A phenylalanine stands out on one helix of the target, its aromatic ring offering a nonpolar surface between a glutamate and an aspartate. The site around it takes in a neighbouring helix, a short connecting loop and a proline-rich stretch near the N-terminus. The protein is an addiction module antidote of the HigA family from Thalassobaculum, possibly a single domain of it, and the binder is a nanobody of 122 residues.

Target sequence: MSLEERPAPAIPLEHLSVSAYRLSKDVHVPKSRITVILRGERAISADTALRFARYVGTSVEFWMDLQARYDLGSAVREKKGDVEGSVTPPVAGH

Starting nanobody: QVQLQESGGGLVQAGGSLRLSCAAAGRTSSLAAMGWFRQAPGKEREFVGTMFLLNGITYYADSVKGRFIISRDNAKNTVYLQMNSLKPEDTAVYYCAALPRSSGSPYKYDYWGQGTQVTVSS

This is the structural model for those sequences.
């Protein structure tokens, strides 16, 4: 795994140089939704990812990968122990 | 297919300012973002800030927000990092990096410059 992929910082969307108001107007998403997404309180949906990708000139996958890594990190912190205690991998060679 | 060249590094006293430049050559129309990373001795490379090239929107790491400003000169395919209110902890090799429009990850910068040393003395 390359250094560029680990440990890459999350993009704190609240630190973009565009205001939540301007972003809301330009991508046609309610400002209240933009605000909670930027604070990490709401997931970036596929629809929002399409709008962000067009707005800043990235792929859609760029935004979905950002969200997926956030979700994975959250799940590992909150649920890894429970999963390891309840789900047993099959033994190799069986 | 993209070449990046940093310049402008050097020695500066704490509280001072320094401006780095990154000139891009090659298939620059294929890029979504140009940004800056840094690596201090014995530490992992860390993100500093980036600019989305389509509309100039910038984004910075918390440690430099308010002190560092990314700007550009489109006529010269050059992105700048203006570093103000420098602190000894800003001492690092600074790398310019570029992210292709085709990249499926905000963490996969495919093109890198050679790095330029910035040293901030107390």
């Amino acid at each position: 795994m390359s250094l560029e992929e680990r440990p890459a910082p999350a993009i704190p969307l609240e630190h973009l140089s565009v205001s939540a108001y301007r972003l809301s107007k330009d991508v046609h998403v309610p400002k209240s939704r933009i605000t909670v997404i930027l604070r990490g309180e709401r997931a970036i949906s596929a629809d929002t990812a399409l709008r962000f990708a067009r707005y800043v000139g990235t792929s859609v996958e760029f935004w979905m990968d950002l969200q997926a890594r956030y979700d994975l990190g959250s799940a590992v912190r909150e649920k890894k122990g429970d999963v390891e205690g309840s789900v047993t991998p099959p033994v190799a060679g069986h | 297919q993209v070449q990046l060249q940093e310049s402008g590094g050097g020695l500066v006293q704490a509280g001072g300012s320094l401006r780095l430049s990154c000139a891009a050559a090659g298939r620059t129309s294929s890029l979504a973002a140009m940004g800056w990373f840094r690596q201090a001795p014995g530490k992992e490379r860390e993100f500093v800030g980036t600019m989305f090239l389509l509309n100039g929107i910038t984004y910075y790491a918390d440690s430099v927000k308010g002190r560092f400003i990314i700007s550009r000169d489109n006529a010269k395919n050059t992105v700048y990092l203006q570093m103000n209110s420098l602190k000894p902890e800003d001492t690092a090799v600074y790398y310019c990096a570029a992210l292709p429009r085709s990249s499926g990850s905000p963490y996969k910068y495919d093109y890198w410059g050679q790095g330029t040393q910035v040293t901030v003395s107390s």

All structures and outcomes here are computed predictions, and none comes from an assay. Residues are numbered sequentially along each chain, not by an antibody scheme.

The helical phenylalanine is the target's Phe62, and at the outset the binder meets it with Phe52 from CDR2 and with Leu99 and Pro106 from CDR3. Each design is compared with the reference, the best sequence so far, which is initially the starting nanobody.

The first design swaps tyrosine 107 to proline in CDR3, and it ranks far lower. The tyrosine lies against the target's Ala8, Pro9, Ala10 and Arg69, whereas the variant has no reliable placement. Proline probably cannot cover the same surface, and it also restricts the backbone and removes an amide hydrogen.

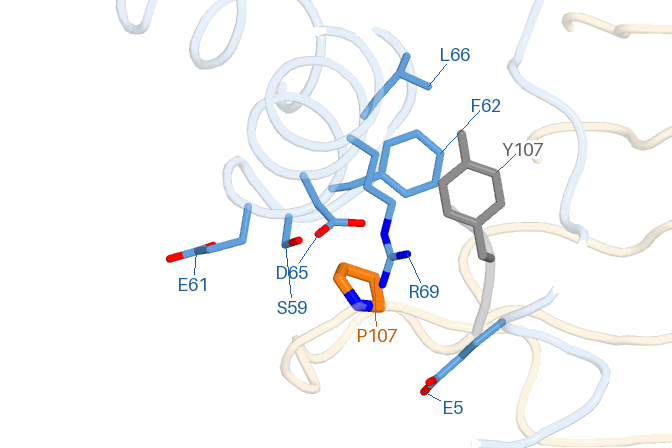
Tyrosine 107 to proline, laid onto the reference pose near the target's Asp65, Leu66 and Arg69, with the old side chain gray, the new one orange and target residues blue. Here and below, any dashes link polar atoms that lie close in one sampled model; the description keeps to bonds found in a majority of the models.

Changing threonine 58 to phenylalanine in CDR2 and serine 105 to threonine in CDR3 gives weaker predicted binding. Position 58 keeps its backbone hydrogen bonds to the target's Ser17, trading a side-chain bond for ring contact, and the binder's Tyr59 gains contact with the target's Leu16. Thr105 loses the serine's hydrogen bond to the target's Asp65. Either swap could be responsible.

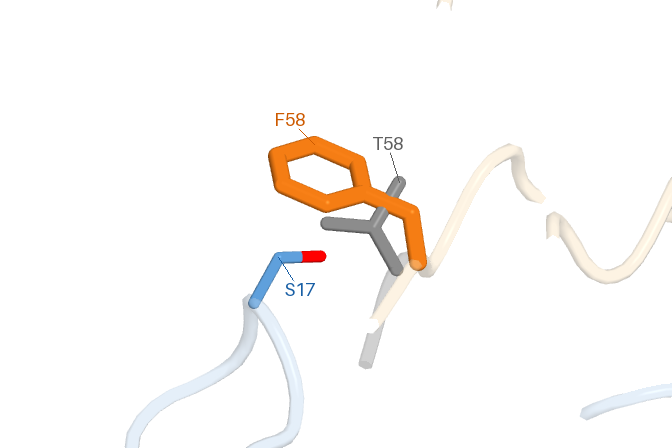
Threonine 58 to phenylalanine, beside the target's Ser17.

With asparagine 55 to methionine in CDR2 and proline 106 to tryptophan in CDR3, the design comes out far behind in the prediction. Asn55 hydrogen-bonds to the backbone of the target's Tyr55, and Pro106 nestles against the target's Phe62, Asp65 and Leu66. No dependable complex emerges. Methionine lacks the side-chain donor, and tryptophan may be too bulky for the proline's place.

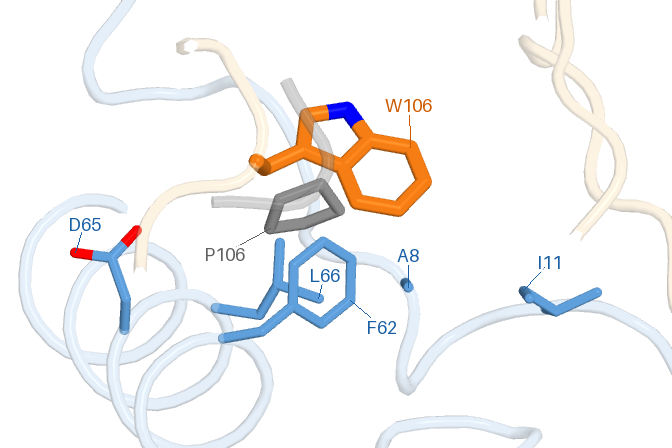
Proline 106 to tryptophan, with the target's Ile11, Phe62, Asp65 and Leu66.

Next come alanine 32 to threonine in CDR1, glycine 104 to glutamate and tyrosine 107 to glutamate, which together rank much lower. In the reference, Ala32 touches the target's Thr58, and Gly104 skims the target's Glu61 and Asp65. The variant's pose is uncertain, plausibly because it brings negative charge to an acidic patch while giving up the tyrosine ring.

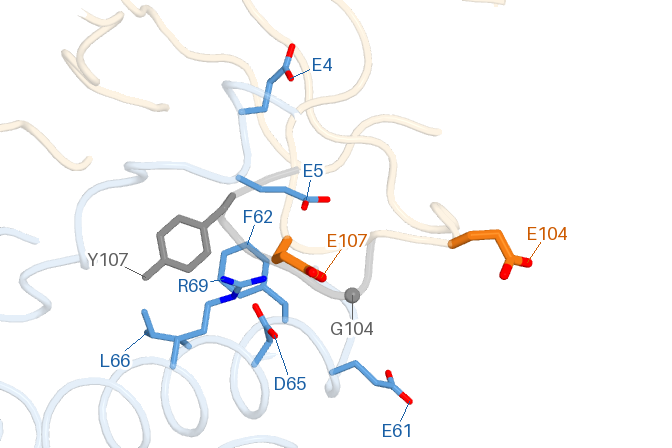
Glutamate swaps at 104 and 107, laid onto the reference pose near the target's Glu61, Asp65 and Arg69.

Predicted binding is far weaker with phenylalanine 52 to leucine, leucine 54 to lysine and serine 103 to histidine. Phe52 covers the target's Val56, Thr58, Phe62 and Trp63, Leu54 rests on the target's Val56 and Gly57, and Ser103 bonds through its backbone to the target's Ser59. The variant finds no convincing fit, perhaps because one nonpolar side chain shrinks while its neighbour becomes charged.

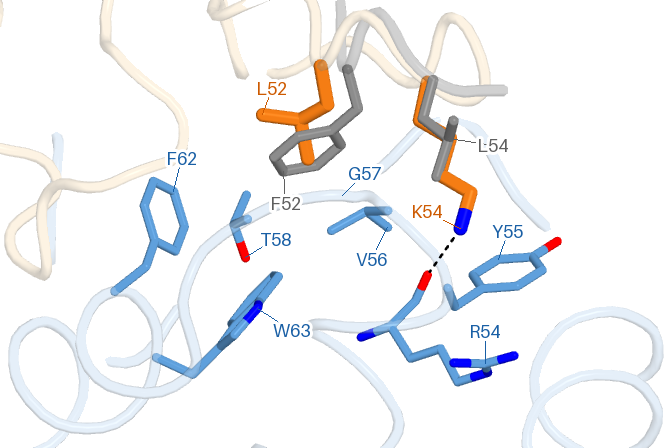
Phenylalanine 52 to leucine and leucine 54 to lysine, with the target's Val56, Gly57 and Phe62.

A design combining arginine 101 to methionine with proline 106 to valine also falls far behind in the prediction. Arg101 forms a main-chain hydrogen bond with the target's Ser59, which methionine could in principle keep, but the model cannot place this variant with confidence. Losing the charge or the proline's rigidity may unsettle CDR3.

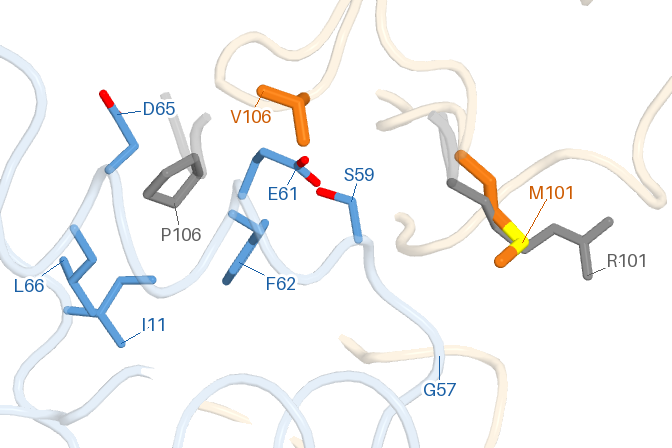
Arginine 101 to methionine and proline 106 to valine, laid onto the reference pose by the target's Ser59, Phe62 and Leu66.

Swapping asparagine 55 to tyrosine and leucine 99 to methionine sends the design far down the ranking. The original residues supply a hydrogen bond to the target's Tyr55 backbone and contact with the target's Phe62, respectively. Without a trustworthy pose, an ill-fitting ring at 55 and a more flexible chain at 99 both remain possible causes.

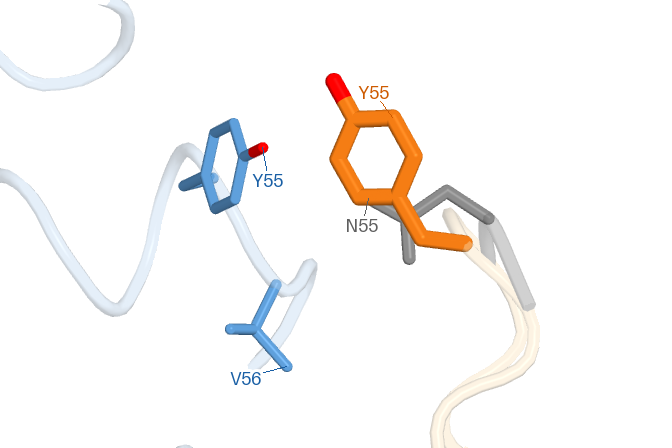
Asparagine 55 to tyrosine, next to the target's Tyr55 and Val56.

The next design carries asparagine 55 to arginine, threonine 58 to phenylalanine and, in CDR3, lysine 108 to tyrosine, and it comes out ahead in the prediction. Arg55 preserves the bond to the target's Tyr55 backbone and also lies along that residue. Phe58 leans on the target's Ser17, and Tyr108 reaches the target's Met1, where lysine had no lasting contact. The binder's Tyr59 again picks up the target's Leu16. These gains seem to outweigh lost contacts from the binder's Phe52 and Ser105 to the target's Trp63 and Asp65. All three swaps enter the reference.

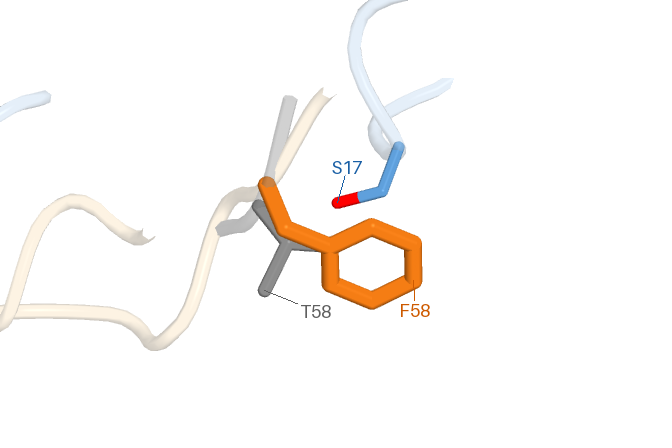
Threonine 58 to phenylalanine, with the target's Ser17.

Returning phenylalanine 58 to threonine, on its own, weakens predicted binding. The side-chain hydrogen bond to the target's Ser17 comes back, but the ring contact goes, and the binder's Tyr59 loses the target's Pro12. Here the ring appears to be worth more than the hydroxyl, which suggests that Thr105 was the liability in the second design.

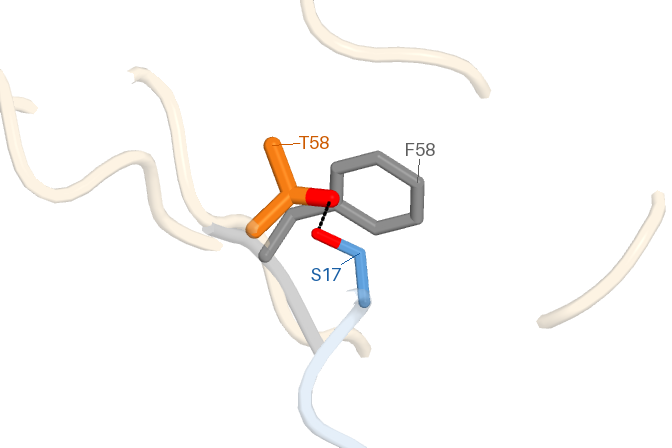
Phenylalanine 58 to threonine, beside the target's Ser17.

The single swap of serine 105 to lysine ranks lower. Serine grazes the target's Phe62 and Asp65 in the reference, while lysine holds no stable contact at all. A nearby carboxylate does not guarantee a salt bridge, and this position seems to suit a small side chain.

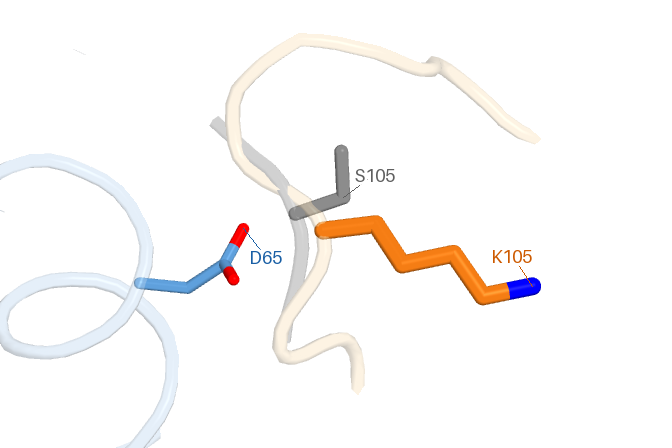
Serine 105 to lysine, near the target's Asp65.

Leucine 54 to phenylalanine, arginine 55 to phenylalanine and serine 103 to glutamine together make predicted binding much weaker. Leu54 and Arg55 sit against the target's Tyr55, Val56 and Gly57, and the variant has no well-defined pose. Adjacent rings may crowd this turn, and phenylalanine cannot donate arginine's hydrogen bond, although the glutamine may contribute too.

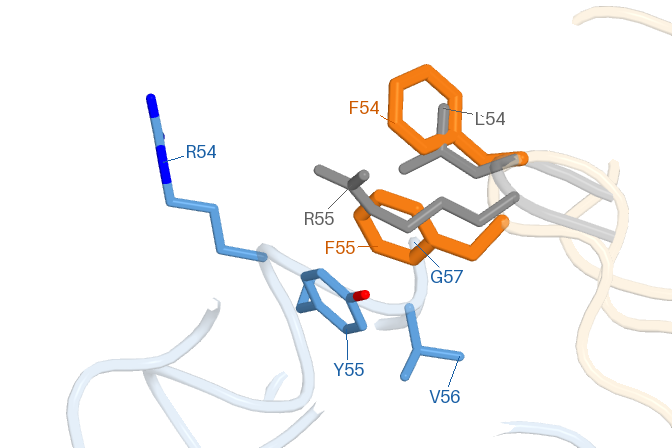
Phenylalanine swaps at 54 and 55, laid onto the reference pose by the target's Tyr55, Val56 and Gly57.

With methionine 34 to valine in CDR1, the design ranks higher. Neither side chain is in steady contact with the target, though the binder's Arg101 now touches the target's Gly57. Position 34 usually points into the nanobody core, so valine may act indirectly by adjusting how the loops are supported. The reference takes on Val34.

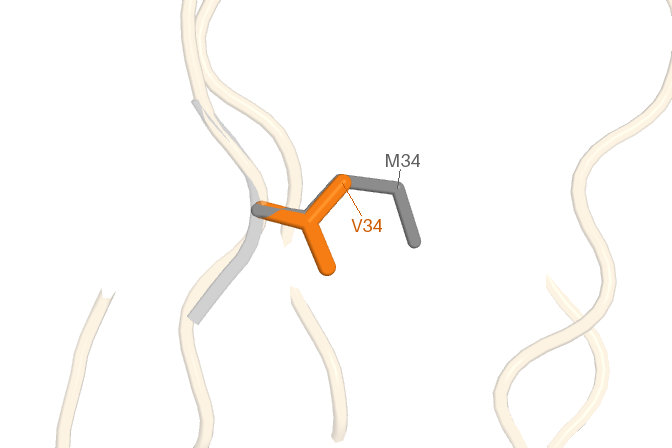
Methionine 34 to valine, with no target residue close enough to be drawn.

Tyrosine 107 to lysine leaves the design far behind in the prediction. By now the tyrosine spans the target's Pro7, Pro9, Ala10, Asp65, Leu66 and Arg69, and its backbone bonds to that of the target's Ala8. Lysine yields no credible complex. Taken with the proline and glutamate variants, this suggests that a broad ring is needed between the N-terminal stretch and the helix.

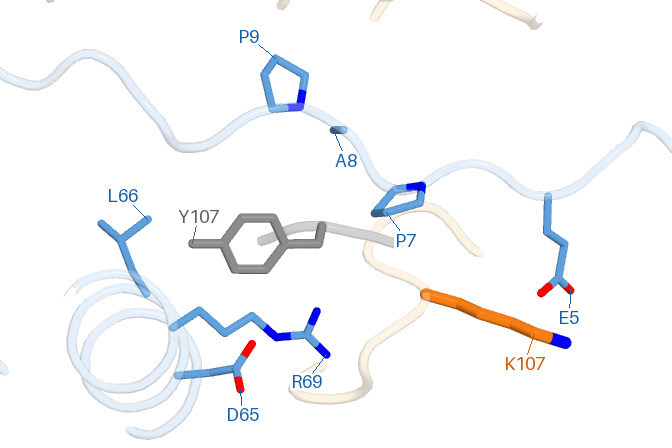
Tyrosine 107 to lysine, laid onto the reference pose among the target's Pro7, Pro9, Leu66 and Arg69.

The pairing of isoleucine 57 to glutamine with glycine 104 to arginine ranks far lower. Ile57 sits among the target's Leu16, Val18 and Tyr55, a nonpolar cluster unlikely to welcome an amide. Gly104 passes close to the target's helix and may have little room for a side chain. The variant's placement is too uncertain to separate these explanations.

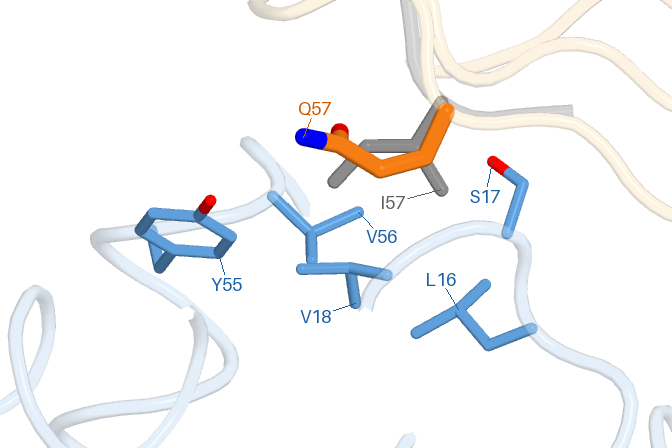
Isoleucine 57 to glutamine, with the target's Leu16, Val18 and Tyr55.

Predicted binding drops steeply with glycine 56 to aspartate, serine 103 to aspartate and serine 105 to asparagine. In the reference, Gly56 brushes the target's Ser17, while the serines lie by the target's Ser59 and Asp65. The variant settles into no reliable pose. Replacing glycine may strain CDR2, and Asp103 may be repelled by the target's acidic helix.

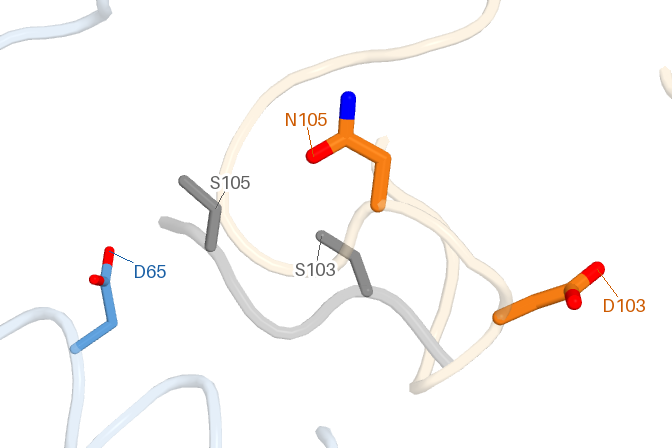
Serine 103 to aspartate and serine 105 to asparagine, laid onto the reference pose near the target's Asp65.

Proline 100 to leucine and serine 103 to arginine, both in CDR3, give stronger predicted binding. Position 100 has no persistent target contact before or after, and Arg103 keeps the serine's backbone bond to the target's Ser59. The contacts therefore do not explain the gain, though altered loop flexibility or attraction to the acidic helix could. Both swaps join the reference.

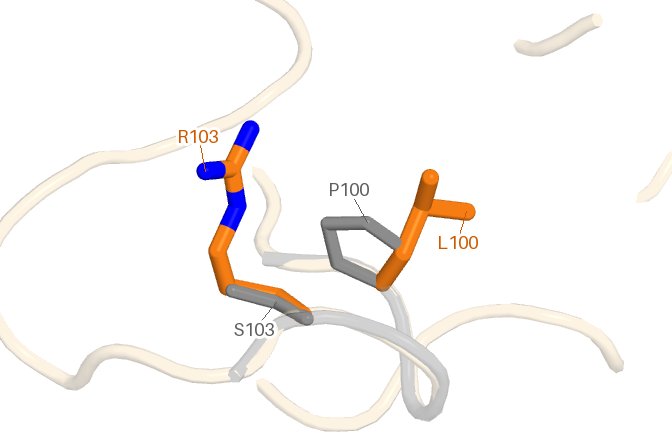
Proline 100 to leucine and serine 103 to arginine, with no target residue near enough to be drawn.

A design with alanine 32 to serine, phenylalanine 58 to threonine and arginine 103 to serine ranks much lower. Position 32 still only skims the target's Gly57 and Thr58, position 103 keeps its backbone bond, and position 58 again trades ring contact with the target's Ser17 for a hydrogen bond. That trade was unfavourable alone, but these modest changes do not account for so large a fall.

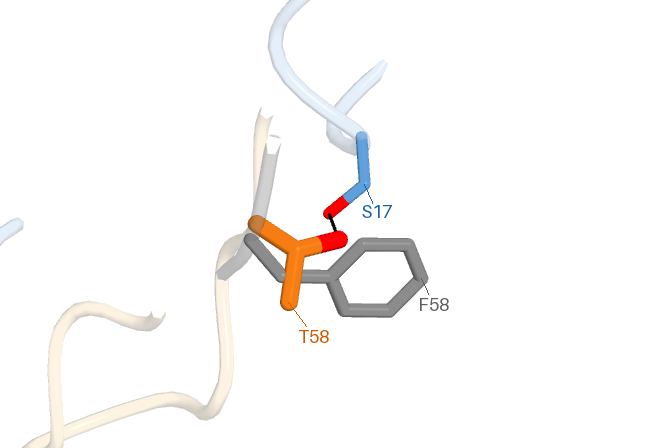
Phenylalanine 58 to threonine, shown with the target's Ser17.

Swapping leucine 54 to tyrosine, arginine 55 to lysine and tyrosine 109 to serine puts the design far behind in the prediction. The first two alter the contacts with the target's Tyr55, Val56 and Gly57, and no secure pose results. Tyr109 makes only glancing contact with the target's Ala8 but may help support CDR3, so no one swap can be blamed.

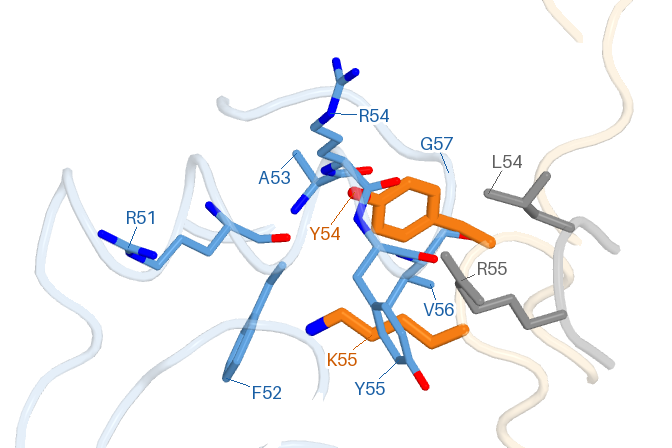
Leucine 54 to tyrosine and arginine 55 to lysine, laid onto the reference pose near the target's Tyr55, Val56 and Gly57.

With tyrosine 59 to glutamine and tyrosine 108 to glutamine, predicted binding is far weaker. Gln59 retains contact with the target's Ile11, Pro12 and Leu16, adding His15 and a bond to the Pro12 backbone. Gln108, however, gives up the target's Glu5, Arg6 and Pro7, which Tyr108 now covers. Elsewhere the binder's Asp62 and Ser105 gain contacts, while its Pro106 loses the target's Ile11. The new contacts apparently cannot make up for the lost aromatic surface.

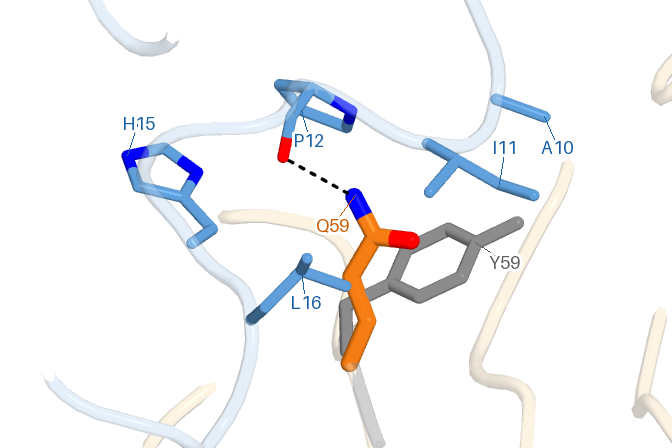
Tyrosine 59 to glutamine, with the target's Ile11, Pro12, His15 and Leu16.

The best design overall is thus the reference carrying Val34, Arg55, Phe58, Leu100, Arg103 and Tyr108. It ranks far above the starting nanobody, and its interface is predicted with confidence.

Final nanobody: QVQLQESGGGLVQAGGSLRLSCAAAGRTSSLAAVGWFRQAPGKEREFVGTMFLLRGIFYYADSVKGRFIISRDNAKNTVYLQMNSLKPEDTAVYYCAALLRSRGSPYYYDYWGQGTQVTVSS

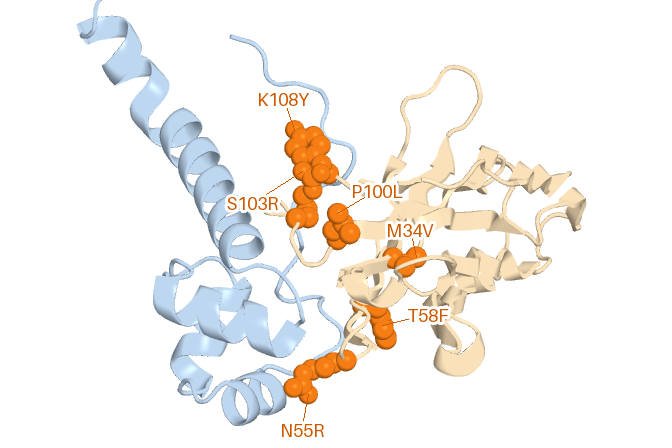
The whole final complex, with the target pale blue, the binder pale orange and the side chains that differ from the start as orange spheres.

Against this target, the predictions favor nonpolar cover for its Phe62, supplied by the binder's Phe52, Leu99 and compact Pro106. They favor aromatic residues along the target's N-terminal stretch, most clearly Tyr107, accompanied by Tyr108, Tyr59 and the framework's Phe37, Phe47 and Trp112. In CDR2, the preferred combination has aliphatic Leu54 and Ile57, an arginine at 55 that both bonds to and lies against the target's Tyr55, and a phenylalanine at 58 over the backbone bonds to the target's Ser17.

Facing the target's Ser59 and acidic helix, the favored CDR3 has arginines at 101 and 103 anchored through their backbones, followed by small Gly104 and Ser105. Val34 is preferred without a steady contact of its own, while Leu100 is supported only in company with Arg103.

The clearest swaps to avoid are those tested alone: proline or lysine at 107, lysine at 105 and threonine at 58. Evidence from combined swaps is less direct, but it also argues against acidic residues at 103 and 104, added bulk at 106, rings or charge at 54, and polar replacements for Ile57 or the tyrosines at 59 and 108.